# Mutating a minibinder against an LVIVD repeat protein

Our target is an LVIVD repeat-containing protein from Flavobacteriaceae.

Target sequence: MKKPTYKVILLLMTLLLNACIWNTVDDDIIEPGFQQPQQYEAVTMLISEFENSTALLPAEPITETGKIYVKDGFLFINRPNKGFHVFDNSNPSAPVNLAFLKVLGSSDLSIKNEVLYINNATDLIAVKPNFANNTIEITKRISNTFPELAPPNNCCYHNTPANEIIINWILTE

Starting binder: MRRKLRSAPSPYETKFGVIKVGQELVYDDPDDPDIEHEGRIIRILVDVDDPNIIYFVVDNNGEEAVIRINFA

Predicted complex (target, then binder):
């Protein structure tokens, strides 16, 4: 009369073993004790200086490039975490490297009604450039719209003081 | 007169710097400039008669678009 019960117990033990195996496999992937120097280090600045750092600069040679933005007769080419190269591309026979729009911690740009909306590290800014005068107007800043700028592959950590902001991550030597 | 286009190599040197297949491109919807699209360059096409006239074939989530980056 008791032999059917041991079959149920054996089945339950088999189910428990399977659950333990799944948990054990997930926990064993990480090797403890691997400590390497951080591959990247944060570049920071005072928030007060950061908020005043956006500017329209003379055209710069293109080096490191990010996303390309095509808008009417303009081309914007991101220089990651530095800003955007601006080209007047209205004449296909004579494209002009017009300016460099400095926006620290920038990677994305959108354009609506001649206003540039750009991530400025953790902030969203609205910028009106004036290429005739080489000036800009920041018409709006929405603070803390984006997370703190992350390092490549989340490799690295920085304990950022409350009065500072991360604007870049650079490869350590 | 129809333009004759050729495939350019990647990387390709232009007056806008070096452009590569795999690079991301943001462009306006042809019917609504308030709508932006983002795609990845899969081919670079150049006008045979004017090498400054460049088109990108862009893959936007499985839909192809051809974007001219020079305007008259």
């Amino acid at each position: 009369m008791k032999k059917p019960t041991y079959k149920v117990i054996l089945l339950l033990m088999t189910l428990l073993l399977n659950a333990c195996i799944w948990n054990t496999v997930d926990d064993d992937i990480i090797e403890p004790g691997f400590q390497q120097p951080q591959q990247y280090e944060a570049v920071t600045m005072l928030i007060s200086e950061f908020e005043n750092s956006t500017a329209l600069l003379p055209a710069e040679p293109i080096t490191e490039t990010g996303k390309i933005y095509v808008k009417d007769g303009f081309l914007f080419i991101n220089r990651p975490n530095k800003g955007f190269h601006v080209f007047d591309n209205s004449n296909p026979s004579a494209p002009v490297n017009l300016a460099f729009l400095k926006v620290l911690g920038s990677s994305d740009l959108s354009i609506k009604n001649e206003v540039l909306y750009i991530n400025n590290a953790t902030d969203l800014i609205a910028v009106k450039p004036n290429f005739a005068n080489n000036t800009i107007e920041i018409t709006k800043r929405i603070s803390n719209t984006f997370p703190e700028l992350a390092p490549p592959n989340n490799c690295c950590y920085h304990n950022t003081p409350a009065n500072e902001i991360i604007i870049n991550w650079i490869l350590t030597e | 007169m129809r333009r004759k286009l050729r495939s350019a190599p990647s990387p390709y040197e232009t007056k806008f710097g070096v452009i590569k297949v795999g690079q991301e491109l943001v462009y306006d919807d042809p019917d609504d400039p308030d709508i932006e699209h983002e795609g990845r360059i899969i081919r670079i096409l150049v006008d045979v008669d004017d090498p400054n006239i460049i088109y990108f074939v862009v893959d936007n989530n499985g839909e192809e678009a051809v974007i001219r980056i020079n305007f008259a």

Every structure here is computed, and every effect on binding is judged from a predicted interface rather than measured.

## Mutant 1

The binder bearing glutamate in place of Tyr27 is predicted to engage the target less tightly than our starting design. This strand tyrosine only grazes the target's Val70. With glutamate we get no reliable bound arrangement, so contacts cannot tell us why.

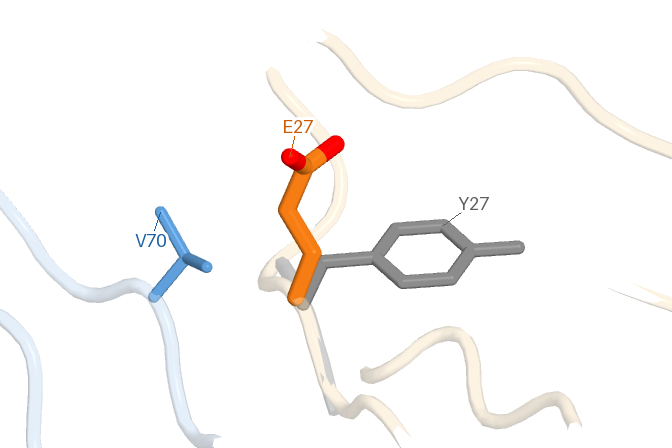
Glutamate (orange) in place of Tyr27 (gray), with the target's Val70 (blue). The close-ups each come from a single predicted structure, whose polar contacts are dashed; only those that persist from model to model count as bonds in the text.

## Mutant 2

With alanine in place of Phe16, predicted affinity drops sharply. The phenylalanine reaches from a binder loop to the target's Leu75, Phe87, Asn89 and Pro95. Alanine yields no dependable complex, probably because a methyl group cannot cover this largely nonpolar patch.

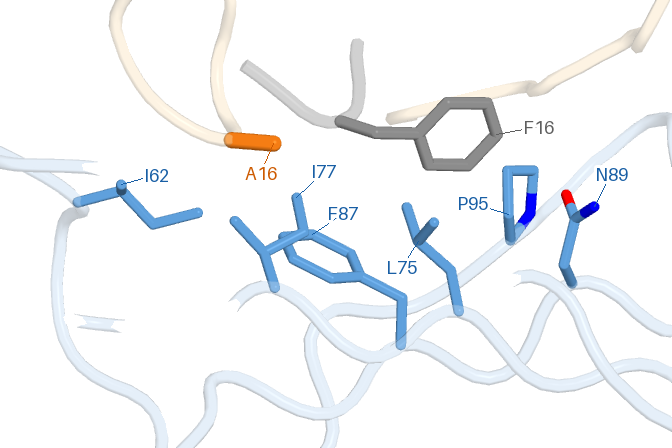
Alanine in place of Phe16, with target residues including Leu75, Phe87 and Pro95.

## Mutant 3

The computed verdict on leucine in place of Phe71 is improved binding. In this terminal loop, phenylalanine lies against the target's charged Asp72, whereas leucine meets its Leu75 and Phe87, plausibly better company for a hydrocarbon. The binder's Phe16 also trades some contacts, gaining a backbone hydrogen bond with target Ile62. This becomes our working design.

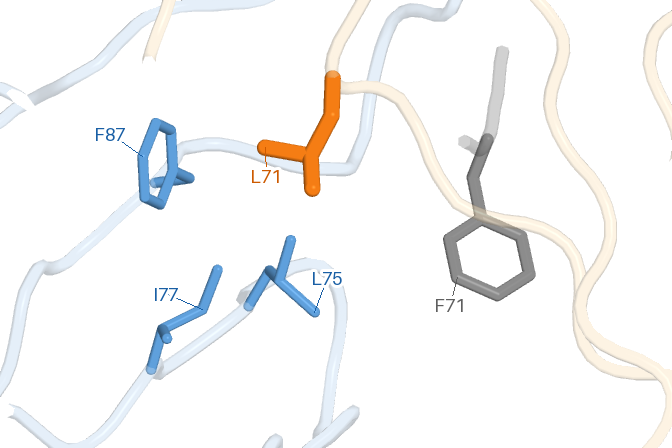
Leucine in place of Phe71, old binder overlaid on the new pose, with target Leu75, Ile77 and Phe87.

## Mutant 4

Lysine in place of Phe16 makes for a much worse predicted binder. Lysine touches the target's Ile62 and Phe87, but gives up the Ile62 backbone bond and the contacts with target Pro95, Val96 and Asn97. A flexible, charged chain seems a poor substitute for the ring.

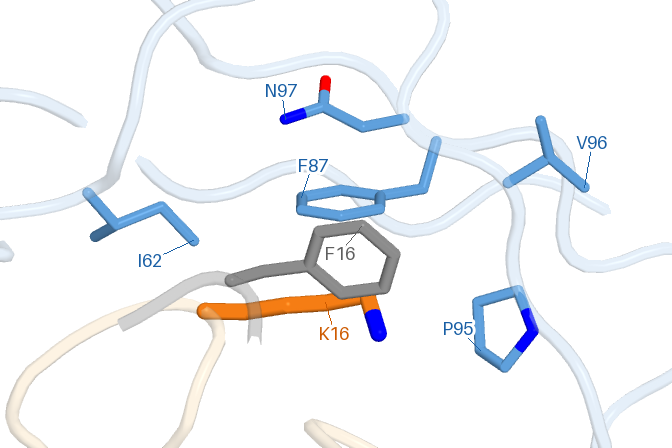
Lysine in place of Phe16, with target Ile62, Phe87, Pro95, Val96 and Asn97.

## Mutant 5

We expect the binder bearing tryptophan in place of Gln23 to hold less tightly than the working design. Both residues rest against the target's Thr65 and Ile68, but only glutamine hydrogen-bonds to its Thr65 and Gly66 backbone. Those polar links apparently matter more than bulk at this strand position.

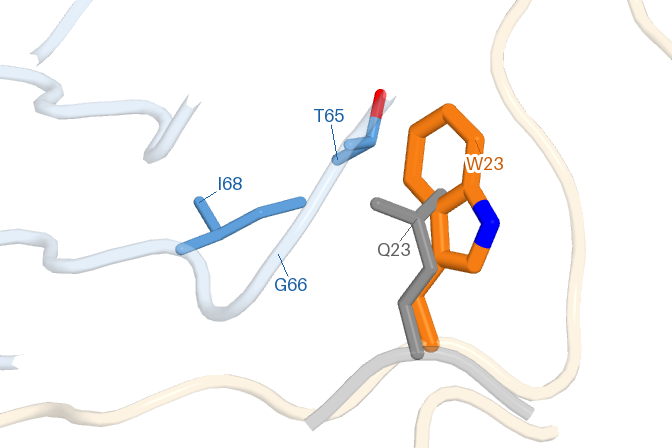
Tryptophan in place of Gln23, with target Thr65, Gly66 and Ile68.

## Mutant 6

If we put valine in place of Phe16, modelled affinity falls steeply. Valine finds nonpolar partners in the target's Leu75, Ile77, Phe87 and Pro95, yet loses its Val96, Asn97 and Ile62. Being hydrophobic, it seems, is not enough here.

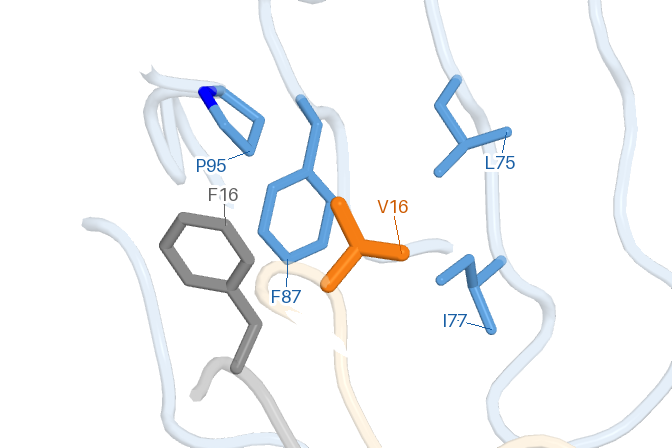
Valine in place of Phe16, old binder overlaid, with target Leu75, Ile77, Phe87 and Pro95.

## Mutant 7

Now two mutations together: tryptophan in place of Phe16 and isoleucine in place of Leu71. The predicted verdict is reduced binding. Tryptophan hydrogen-bonds to target Asn89 but lacks the backbone bond to target Ile62, while isoleucine loses leucine's hold on target Leu75 and Phe87. This mutant alone cannot divide the blame.

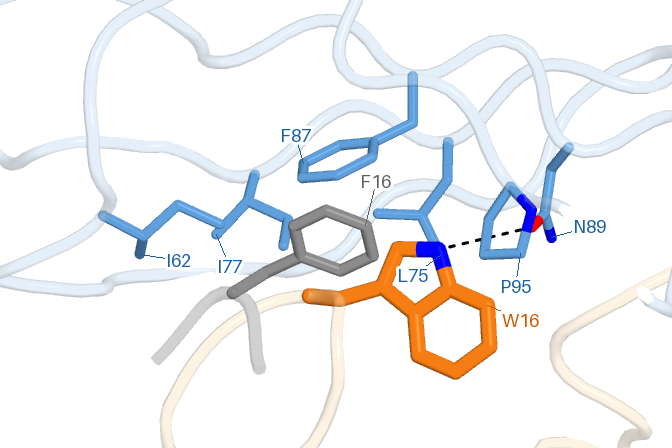
Tryptophan in place of Phe16, old binder overlaid, with target residues including Ile62, Phe87 and Asn89.

## Mutant 8

Leucine in place of Ile69 is predicted to make a far worse binder. The strand isoleucine only brushes the target's Val70, Leu75 and Asn89, and leucine settles against that Leu75. However, the binder's Phe16 loses target Ile62, Val96 and Asn97, so the different branching may disturb the fit nearby.

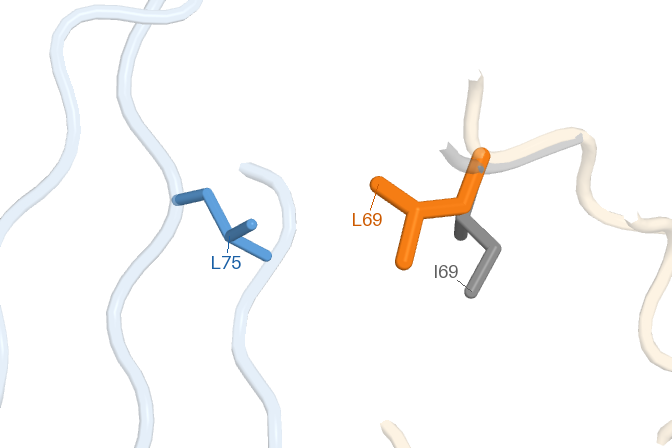
Leucine in place of Ile69, old binder overlaid, with target Leu75.

## Mutant 9

The binder with tyrosine in place of Ile41 is modelled as gripping far less tightly than the working design. Isoleucine skims target Ile68 from its strand; tyrosine finds no lasting partner. The binder's Phe16 also loses target Phe87 and Pro95, which suggests the bulkier ring does its harm indirectly.

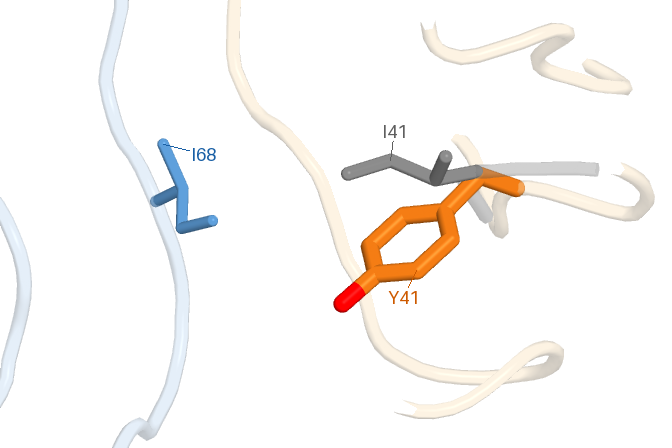
Tyrosine in place of Ile41, with target Ile68.

## Mutant 10

With serine in place of Asn52, we expect affinity to decrease greatly. This loop asparagine lightly touches the target's Pro92 and Ser93, and the shorter serine keeps no persistent contact. The backbone bond between binder Phe16 and target Ile62 also goes. The faint local contacts hardly explain so large an effect.

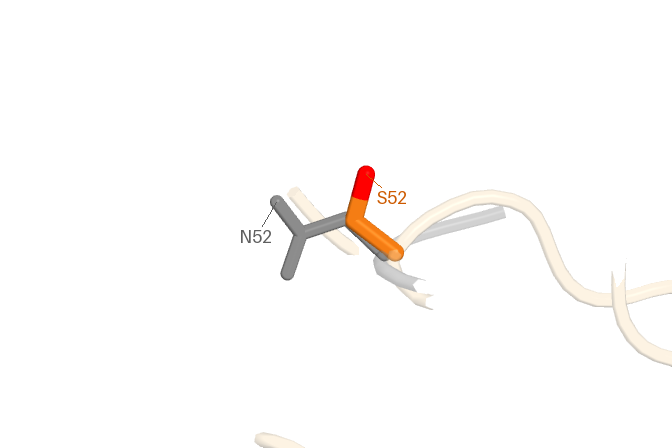
Serine in place of Asn52, old binder overlaid, with no target residue close enough to draw.

## Mutant 11

For methionine in place of Leu25, the computed verdict is weaker binding. This strand position keeps target Ile68 and adds target Val70, but the binder's Phe16 parts from target Ile62, Val96 and Asn97. The local gain may be outweighed by that rearrangement.

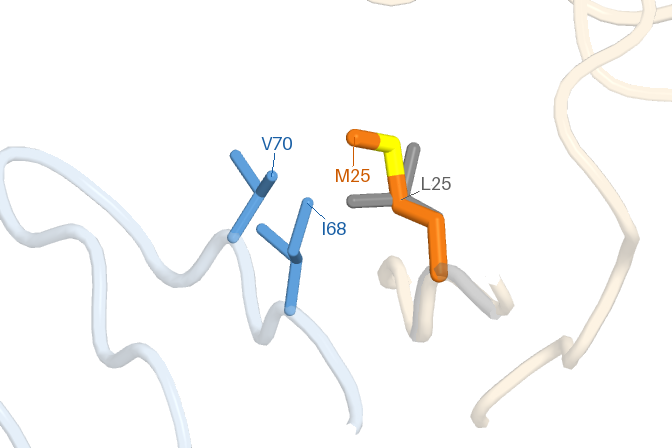
Methionine in place of Leu25, with target Ile68 and Val70.

## Mutant 12

Isoleucine in place of Leu71, now by itself, makes for a worse predicted binder. It leaves the target's Leu75 and Phe87 and merely grazes its Asn89, Ser90 and Pro92. These side chains are isomers, so shape is the likely cause. This mutation could also account for the decline in mutant 7, leaving tryptophan's own effect uncertain.

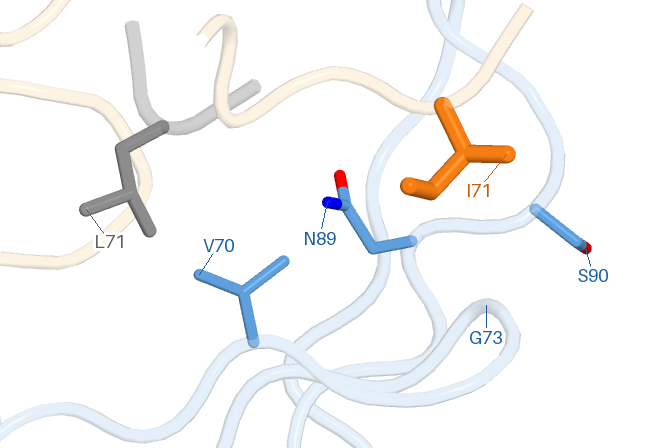
Isoleucine in place of Leu71, old binder overlaid, with target Val70, Gly73, Asn89 and Ser90.

## Mutant 13

The binder carrying lysine in place of Glu24 is predicted to engage far less tightly than the working design. Glutamate lies against the target's Lys67, so the mutation brings two positive charges together. Backbone pairing with target Ile68 survives, but the binder shifts position, plausibly through repulsion.

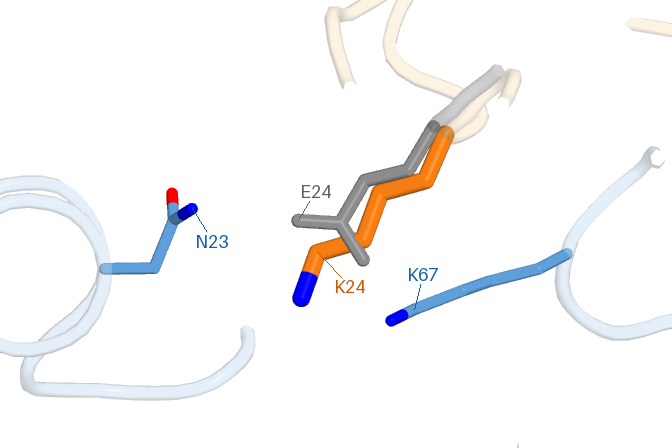
Lysine in place of Glu24, old binder overlaid, with target Asn23 and Lys67.

## Mutant 14

Given valine in place of Ile69, predicted affinity increases. Valine nestles against target Leu75, which isoleucine only brushes, and binder Val26 gains target Lys67. Leucine reaches Leu75 too in mutant 8, so that contact cannot be the whole explanation; perhaps the smaller valine fits without unsettling the binder's Phe16. We carry it into the working design.

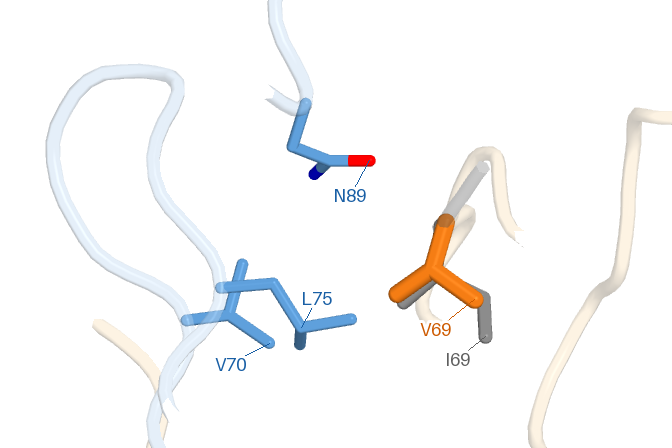
Valine in place of Ile69, with target Val70, Leu75 and Asn89.

## Mutant 15

Serine in place of Asn52 returns on this new background, and the modelled verdict is reduced binding. Asparagine now sits against the target's Pro95, while serine only skims that proline and target Pro92. Shorter reach may contribute on both backgrounds.

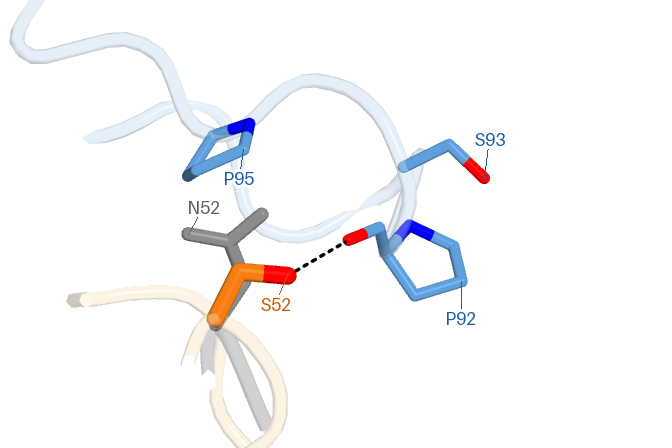
Serine in place of Asn52, with target Pro92, Ser93 and Pro95.

## Mutant 16

Asparagine in place of Asp50, together with threonine in place of Ile53, makes for a better predicted binder. The loop aspartate grazes target Pro92 and the strand isoleucine leans on it; neither replacement keeps a stable target contact. The binder's Asn52 gains a hydrogen bond to that proline's backbone, although binder Val69 loses target Leu75. The loop may be better seated, but we cannot credit either mutation alone. We keep both.

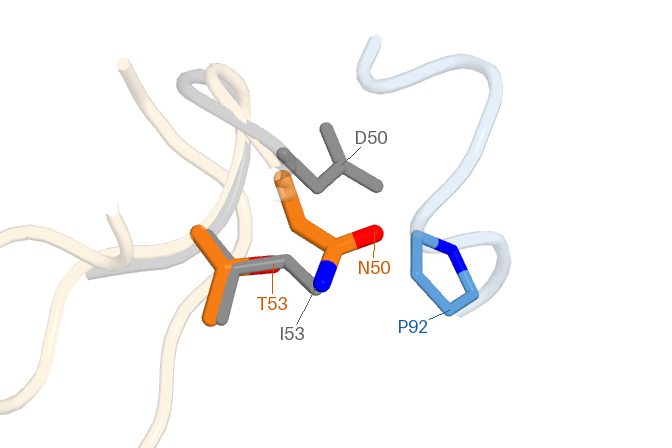
Asparagine in place of Asp50 and threonine in place of Ile53, with target Pro92.

## What this target wants

Our best design is mutant 16, which carries Asn50, Thr53, Val69 and Leu71 and is predicted to bind far better than the start.

Final sequence: MRRKLRSAPSPYETKFGVIKVGQELVYDDPDDPDIEHEGRIIRILVDVDNPNTIYFVVDNNGEEAVIRVNLA

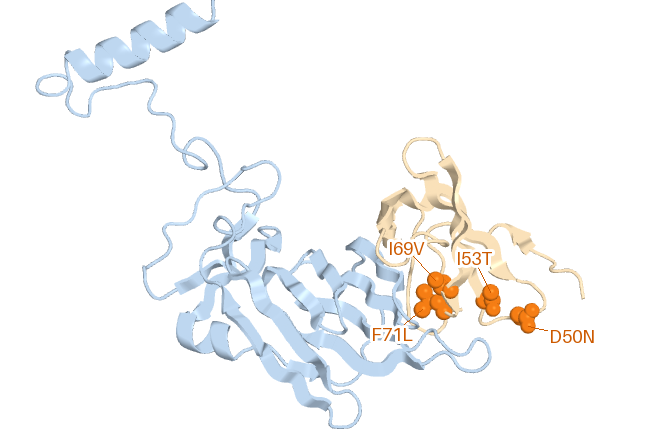
The final complex, with the target pale blue, the binder pale orange and the mutated side chains as orange spheres.

The predictions favor a binder strand whose Glu24 and Val26 pair, backbone to backbone, with the target's Ile68 and Val70. Beside them, the binder's Gln23 supplies hydrogen bonding, and its nonpolar Leu25 and Phe56 cover target Ile68. Acidic side chains suit this edge: binder Glu24 and Glu38 form salt bridges with target Lys67, and binder Asp28 with target Lys71.

Around the target's Leu75, Phe87 and Pro95, the predictions favor particular hydrophobic shapes on the binder: phenylalanine at 16, leucine at 71 and a compact valine nearby at 69. The binder's Asn52 and Asn70 add hydrogen bonds to the backbone of the adjoining target loop.

They argue against a positive charge at binder position 24, small or charged residues at 16, serine at 52, and larger residues at 23 or 41, and they prefer tyrosine to glutamate at 27. Even swaps among leucine, isoleucine and methionine deserve caution, because a contact gained locally can come with weaker predicted binding overall.